An aspartate on one of the target's helices is the landmark of this site, with a loop of the binder lying against it and aromatic and aliphatic side chains nearby. The target is a DUF4303 domain-containing protein from Pseudomonadota, and the binder is a nanobody. Every structure here is a prediction, and every outcome is inferred from those structures, with nothing measured.

Target sequence: MNNSEFDILVNEINIAVTYSVKELFNNHTNEDFYYISLITSGEAHLPILSAWSYQKLHKLSNYDDQEAHFIKWSYADSPYTMYKNKFFHNVEKILESRDIKNMNERDLNSEFDFRINAMVDAMHQADMNGVFGLGESRLNLLINVEVMPPDITNVIRAKKLNPKNSKILPRWIEEAGEEY

Starting nanobody: QVQLVESGGGLVQAGGSLRLACIASGRHLRNLITAWFRQAPGKEREFVAAISYGGLNIYYGESVKGRFTISRDNAKNTVYLQMNRLKPEDTAVYFCAADWVPFWYARDEKYYDFWGQGTQVTVSS

Co-folded model of the target and the binder:
């Protein structure tokens, strides 16, 4: 099967994620990030990238454990949410060129899978290139592709994208994961 | 599915105050964005305020900025709208709305699928 459109989308998302995360880490070298995720809707529109560090979590919760619990996994409360950042411009162009308004239900479902799978593959490739760090820091960082409203597929993708010995994945499943 | 119930509307004299509440129930309330909109008779629906799930990001409509305060109590799944220094122009049906929208689209009513039934606020001179 010739999948050049898929490979192009994967490549552009990988570039966007790579540069976004490198910029984030370079600007915040004293912070320990525990969450980085691509967030999209049930229509798989242009994803946003969001992230949290423990330092920012504790500061913005005023060092209150209960308040921290409410925002710990909230992409929308994060100061590092990157809506329409400069690195996603080419991704946006590709997605806009794929007119979904005239698709029937079967084609919409196929397009959703196409886009979600491209996001997952791009995150995986970035991980293999060391973008999210190595060793202990990687084991304490959750990466994901999340669809809102959330469902069990967000847990499935988290398990696929993170090491089996991840130290943070079990905590995310307990605190934010959906049950089947 | 999210279900929203508003309360706290009523009649108040100009210069007075009211506090509206929006109670959410349902599954997957984490990451829910909540907003207030209002509609006066014969007018288009107007954005009033929006708040992120953790309360760290807030938008206000220009006509209410400095007079209204949106807040939330996640232990009660409740979002509040404190309305101070009320004017006759604030008279409207106030609607609570919620969804998992990107927060920067939170002012746009088209991104919200879940709405309460509305509560009437009447400000008399």
């Amino acid at each position: 099967m010739n999948n050049s459109e898929f490979d192009i989308l994967v490549n552009e998302i990988n570039i966007a994620v790579t540069y976004s995360v490198k910029e984030l880490f370079n600007n915040h070298t004293n912070e320990d990030f525990y969450y980085i995720s691509l967030i999209t809707s049930g229509e798989a529109h242009l994803p946003i990238l969001s992230a949290w560090s423990y330092q920012k979590l504790h500061k913005l919760s005023n060092y209150d454990d209960q308040e921290a619990h409410f925002i710990k996994w909230s992409y929308a409360d994060s100061p590092y949410t990157m809506y329409k950042n400069k690195f996603f411009h080419n991704v946006e162009k590709i997605l806009e060129s794929r007119d979904i308004k005239n698709m029937n239900e079967r084609d919409l479902n196929s397009e959703f899978d196409f886009r979600i799978n491209a996001m997952v593959d791009a995150m995986h490739q970035a991980d293999m290139n060391g973008v999210f760090g190595l060793g202990e820091s990687r084991l304490n960082l959750l990466i994901n592709v999340e669809v809102m409203p959330p469902d069990i597929t967000n847990v499935i993708r988290a398990k696929k994208l993170n090491p089996k010995n991840s130290k943070i994945l079990p905590r995310w499943i307990e605190e934010a994961g959906e049950e089947y | 599915q999210v279900q929203l119930v508003e309360s706290g509307g009523g009649l108040v004299q100009a210069g007075g105050s009211l506090r509206l509440a929006c109670i959410a129930s349902g599954r997957h309330l984490r990451n829910l964005i909540t907003a207030w909109f209002r509609q006066a008779p014969g007018k288009e629906r107007e954005f009033v305020a929006a708040i992120s799930y953790g309360g760290l990001n807030i938008y206000y409509g220009e006509s209410v900025k400095g007079r209204f305060t949106i807040s939330r109590d996640n232990a009660k799944n409740t979002v509040y709208l404190q309305m101070n220094r009320l004017k006759p122009e604030d008279t409207a049906v106030y609607f609570c709305a919620a969804d998992w929208v990107p927060f920067w689209y939170a002012r746009d009513e088209k991104y919200y699928d879940f709405w309460g039934q509305g509560t009437q606020v009447t400000v008399s001179s």

Numbering runs sequentially along each chain, not by an antibody scheme. The aspartate is the target's D77, which the binder's CDR2 loop meets at positions 52 and 54 to 56. Substitutions are always in the binder, and each variant is compared with its parent, the best design so far.

The first variant combines S to R at position 52 in CDR2 with Y to H at position 105 in CDR3. S52 packs on the target's A76 and hydrogen-bonds to D77, while Y105 rests on the target's Y83. The pair leaves the nanobody a far weaker predicted binder, with no reliable placement on the target. Arginine complements aspartate in charge but may be too long here, though either substitution could be responsible.

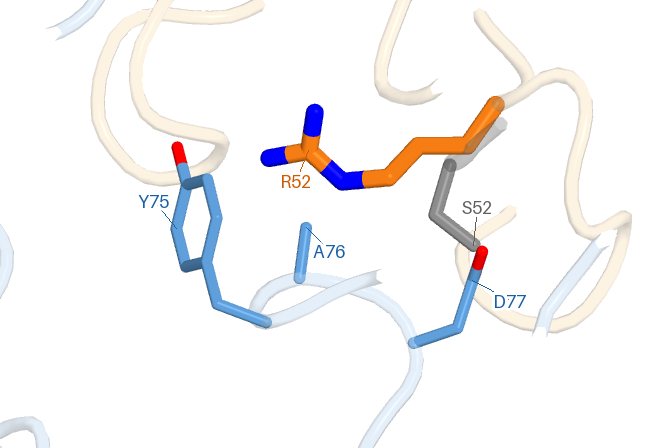
S to R at position 52 near the target's Y75, A76 and D77, with the old side chain gray, the new one orange and target residues blue. Each close-up shows one of several predicted models, with close polar atoms joined by dashes; a bond that most other predictions lack is treated as absent in the text.

Next comes G to N at position 54, where the glycine backbone hydrogen-bonds to D77. Predicted binding strength seems far lower than for the parent, and the complex cannot be modelled with confidence. Glycine fits tight spaces and allows unusual backbone angles, and the loop may need either property.

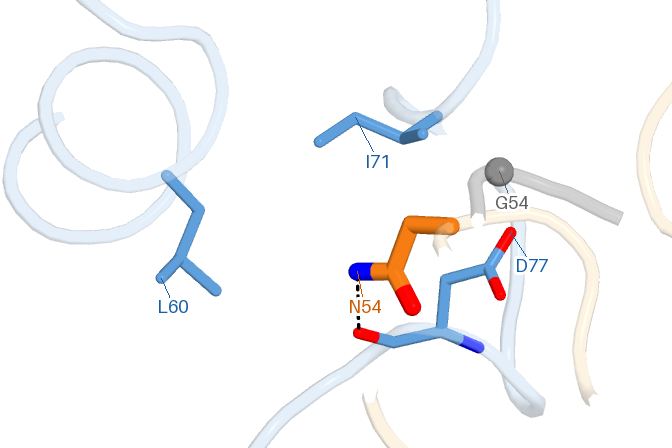
G to N at position 54, with the target's L60, I71 and D77.

In CDR3, V to L at position 101 accompanies W to V at position 104. V101 makes a backbone hydrogen bond to the target's Y75, and W104 lies against the target's I48, T81 and Y83. What the pair does to predicted binding is strengthen it, so this variant becomes the parent. L101 keeps the backbone bond and V104 keeps I48 and Y83, but no added contact explains the gain.

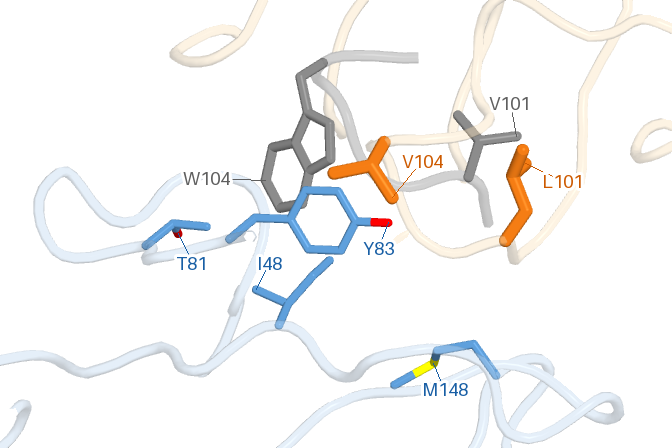
W to V at position 104 and V to L at position 101, with the target's I48, T81, Y83 and M148.

Y to K at position 105 replaces a ring that, in this parent, leans on the target's H45. The prediction flags it as probably tighter, and it is carried forward. K105 packs on Y83, as the binder's P102 now does, while V104 lets go of it. Lysine's hydrocarbon stem can lie along a ring, so this repacking may outweigh the like charge of the target's nearby K84.

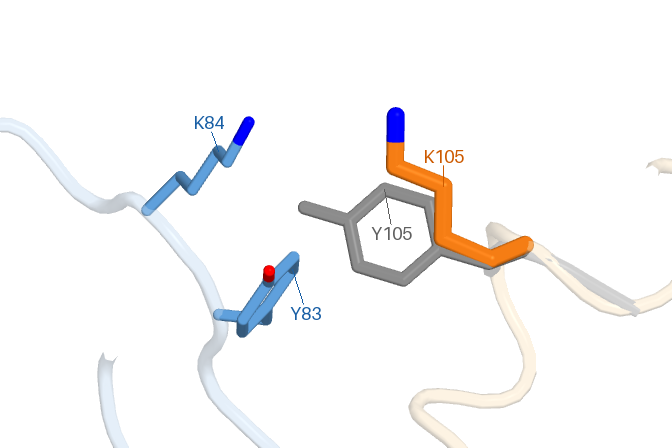
Y to K at position 105 beside the target's Y83 and K84, with the old binder laid onto the new pose.

Another variant makes R to M at position 27 in CDR1, G to F at position 55 and N to Y at position 57. R27 only grazes the target's Y180, G55 bonds to D77 through its backbone, and N57 bonds to the backbone of A76. Predicted binding worsens sharply, and no credible pose emerges. Two new rings may overcrowd CDR2.

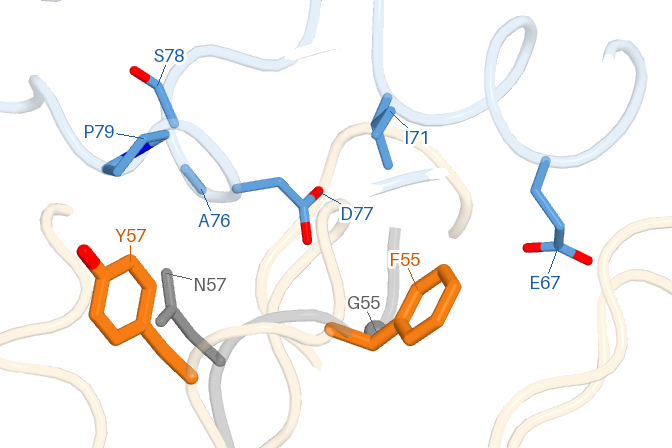
N to Y at position 57 and G to F at position 55, laid onto the parent's pose near the target's A76, D77 and S78.

H to L at position 28 is paired with G to A at position 54. H28 sits against the target's P150 and E178, and G54 bonds to D77. Introduced into the parent, they produce a large predicted loss in binding. L28 meets the target's P149, and A54 keeps its bond while touching F70. However, the binder shifts, pulling its W100 off P150 and its P102 and K105 off Y83. Even a methyl group may be too much at 54, although L28 could contribute.

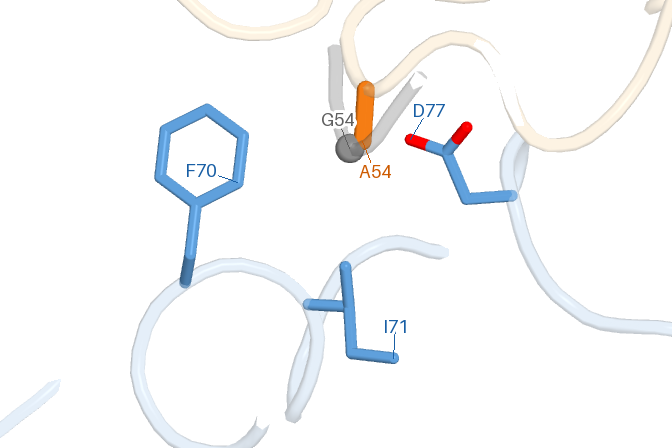
G to A at position 54, with the target's F70, I71 and D77.

Y to L at position 53, L to Y at position 56 and P to R at position 102 come together. Y53 brushes the target's F70, S74 and D77. L56 packs on L60, I71 and D77 and bonds to D77 through its backbone, while P102 rests on I48 and Y83. These changes leave a much weaker binder in the prediction. L53 packs on F70, Y56 adds hydrogen bonds to the target's E67 and L60 backbone, and R102 bonds to the M148 backbone. Yet the pose moves, and W100 and K105 lose P150 and Y83. The new bonds apparently cannot repay the disturbed fit.

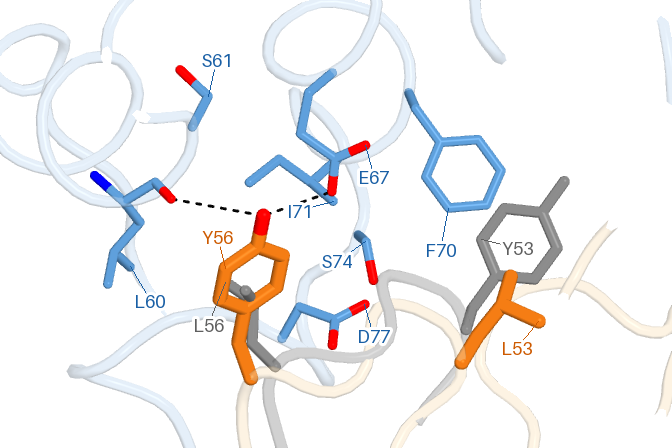
L to Y at position 56 and Y to L at position 53, with target residues including L60, E67, F70 and I71.

R to E at position 30 joins G to N at position 54 and L to P at position 101. R30 hardly reaches the target's A176, while the backbones of G54 and L101 bond to D77 and Y75. Modelled binding strength seems far below the parent's, with no dependable pose. N54 was damaging alone and may suffice, and proline also removes a backbone hydrogen-bond donor.

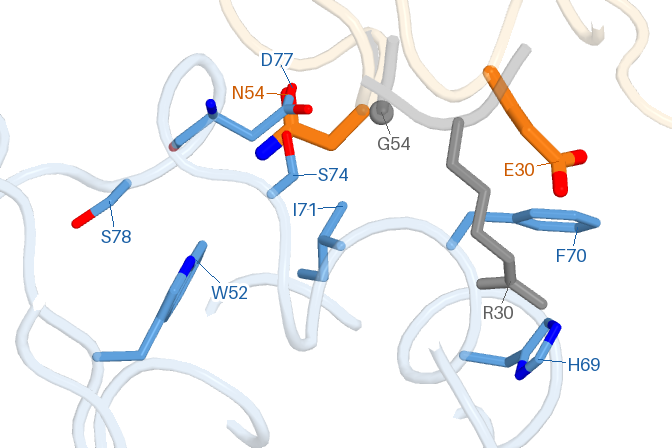
R to E at position 30 and G to N at position 54, laid onto the parent's pose near the target's H69, F70 and D77.

The next variant has R to L at position 30, N to S at position 57 and V to W at position 104. R30 and V104 make only glancing contact, with A176 and Y83 respectively, and N57 bonds to the A76 backbone. The effect on computed binding is to strengthen it, making this the parent. L30 skims the target's H69, F70 and E175, S57 preserves the bond, and the restored W104 spreads over I39, I48, Y75 and Y83. The binder shifts, bringing P102 onto the target's S41 and M148 and giving F103 a backbone bond to Y75. Better coverage of this hydrophobic patch is a plausible cause, though no single substitution can be credited.

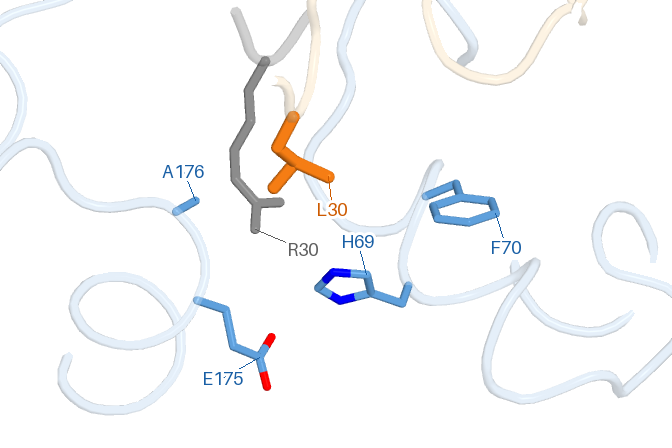
R to L at position 30, with the target's H69, F70, E175 and A176.

G to A at position 55 comes with F to Y at position 103. G55 bonds to D77, and F103 bonds to Y75 while packing on Y75 and A76. The pair is flagged as probably much looser than the parent. A55 keeps its bond, but Y103 trades Y75 for T81, W104 also loses Y75, and S52 stops packing on A76. Either the methyl or the hydroxyl could be unsettling a close fit.

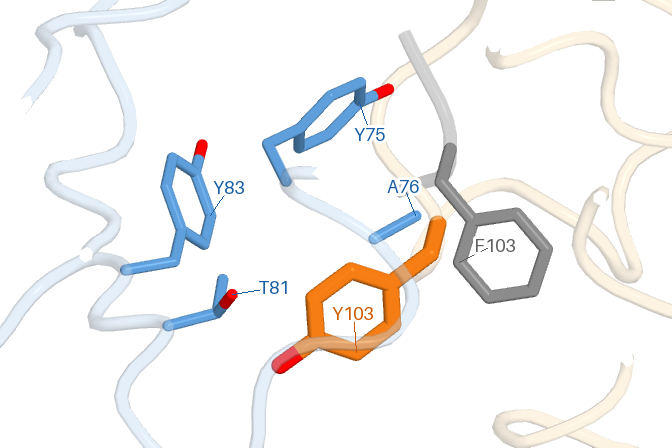
F to Y at position 103, with the target's Y75, A76, T81 and Y83.

G to N at position 55 alters the same D77-bonded glycine on its own. Expected binding worsens greatly, and the nanobody finds no convincing position. Together with the phenylalanine and alanine variants, this suggests that the loop tolerates a side chain here poorly.

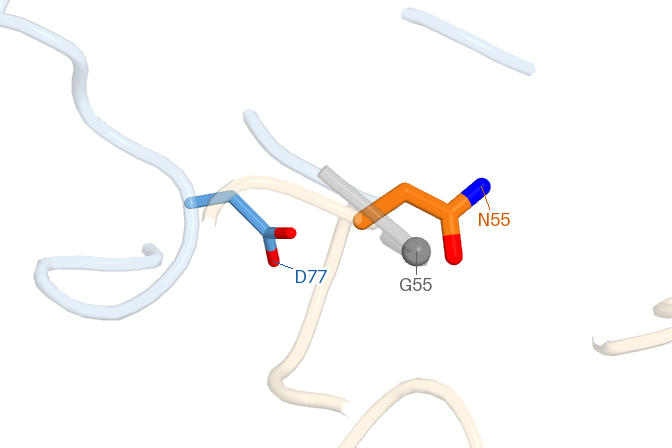
G to N at position 55, laid onto the parent's pose beside the target's D77.

W to D at position 104 and K to R at position 105 replace the tryptophan on the hydrophobic patch and a lysine that now lacks a steady partner. In the parent's background, they produce about no net change in predicted binding, and the parent stays. D104 touches only Y83, and F103 moves from Y75 to Y83. Meanwhile R105 packs and hydrogen-bonds against H45, and P102 gains the target's I39 and T40. These gains may offset the missing ring, so tryptophan appears dispensable.

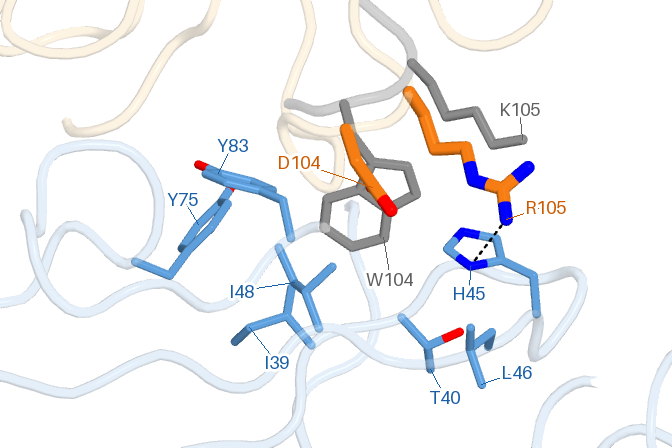
W to D at position 104 and K to R at position 105, with target residues including I39, H45, I48 and Y83.

G to N at position 54 is now combined with W to E at position 100. G54 bonds to D77, and W100 lies on the target's P149 and P150. The changes leave the nanobody a far poorer predicted binder, docked in a different way. N54 has no lasting contact, and E100 bonds to the target's H28 and touches its Y80. Glutamate is a poor match for proline rings, but N54 alone could account for the loss.

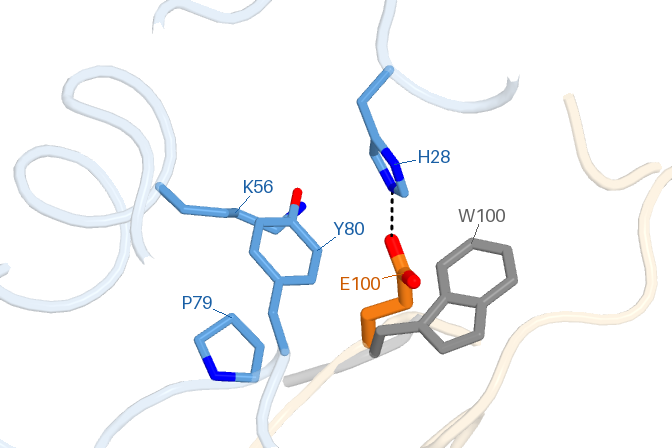
W to E at position 100 near the target's H28, P79 and Y80, with the old binder laid onto the new pose.

Y to W at position 53, L to V at position 56 and Y to K at position 111 follow. Y53 packs on F70, L56 on L60, I71 and D77, and Y111 in CDR3 hydrogen-bonds to the target's E43. Computed binding strength seems lower than for the parent. W53 bonds to the F70 backbone, V56 retains only D77, and K111 forms no steady contact despite its charge being opposite to that of E43. L101 also loses its bond to Y75. Valine's shorter reach and the missing hydrogen bonds probably share the cost.

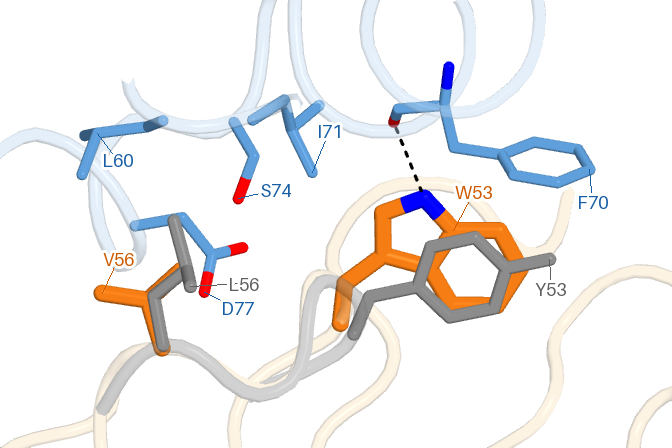
L to V at position 56 and Y to W at position 53, with the target's L60, F70, I71 and D77.

G to Y at position 54 and S to F at position 57 replace residues bonded to D77 and to the A76 backbone. What they do to modelled binding is weaken it severely, leaving the placement uncertain. Crowding in CDR2 is again the likely reason.

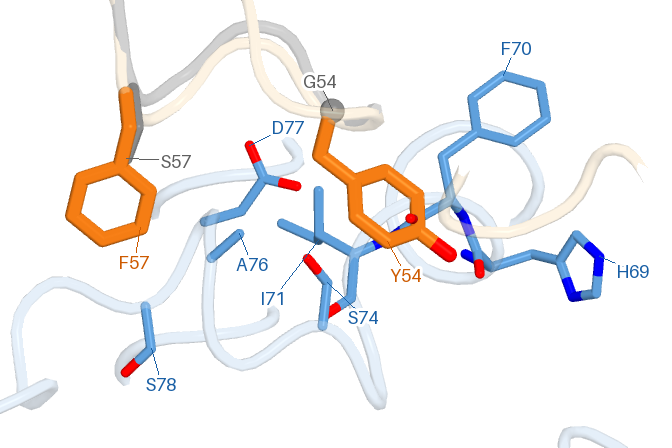
G to Y at position 54 and S to F at position 57, laid onto the parent's pose near the target's F70, A76 and D77.

S to N at position 57 is combined with W to P at position 104 and K to L at position 105. S57 bonds to the A76 backbone, W104 covers the hydrophobic patch, and K105 has no steady partner. The prediction flags this variant as probably far looser. N57 keeps the bond and L105 remains unengaged, but P104 touches only the target's M82. As the binder shifts, P102 leaves S41 and M148, and F103 loses its bond to Y75. Since valine and aspartate are tolerated at 104 in other variants, proline's constraint on the backbone is a likelier culprit than the lost ring.

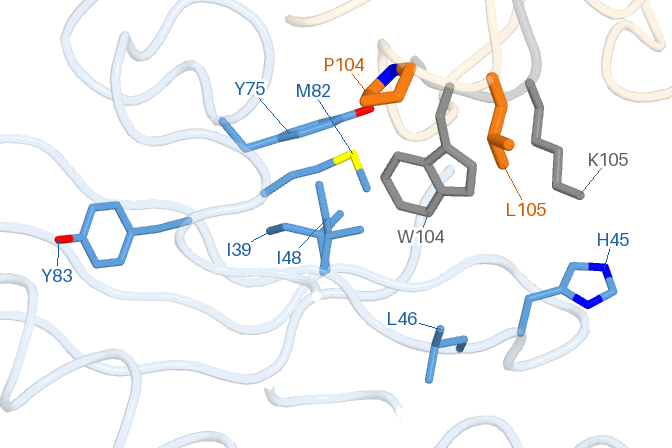
W to P at position 104 and K to L at position 105, with target residues including I48, Y75, M82 and Y83.

The best design overall is the last parent, with a confidently modelled interface and far better predicted binding than the start. It carries R to L at position 30, N to S at position 57, V to L at position 101 and Y to K at position 105, with position 104 back at tryptophan.

Final nanobody: QVQLVESGGGLVQAGGSLRLACIASGRHLLNLITAWFRQAPGKEREFVAAISYGGLSIYYGESVKGRFTISRDNAKNTVYLQMNRLKPEDTAVYFCAADWLPFWKARDEKYYDFWGQGTQVTVSS

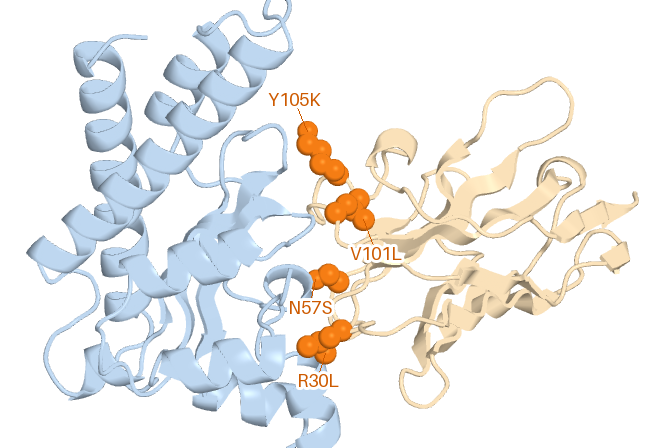
The final complex, with the target pale blue, the binder pale orange and side chains that differ from the start as orange spheres.

Against this target, the predictions favor a compact CDR2 around D77. That means glycines at 54 and 55, a small hydrogen-bonding S52, and serine or asparagine at 57 to meet the A76 backbone. Leucine at 56 reaches the target's L60 and I71, and tyrosine at 53 lies on F70.

In CDR3, the predictions favor largely hydrophobic packing: W100 on the target's P149 and P150, P102 on S41 and M148, and F103 on Y75 and A76. Backbone bonds from 101 and 103 hold Y75, and the binder's Y111 bonds to E43. Many of these preferences rest on combined substitutions and remain tentative. Position 104 is more forgiving, though tryptophan covers the patch most broadly, and lysine or arginine is acceptable at 105. The clearest thing to avoid is a side chain at 54 or 55, followed by bulky residues at 52 or 57 and new prolines in CDR3.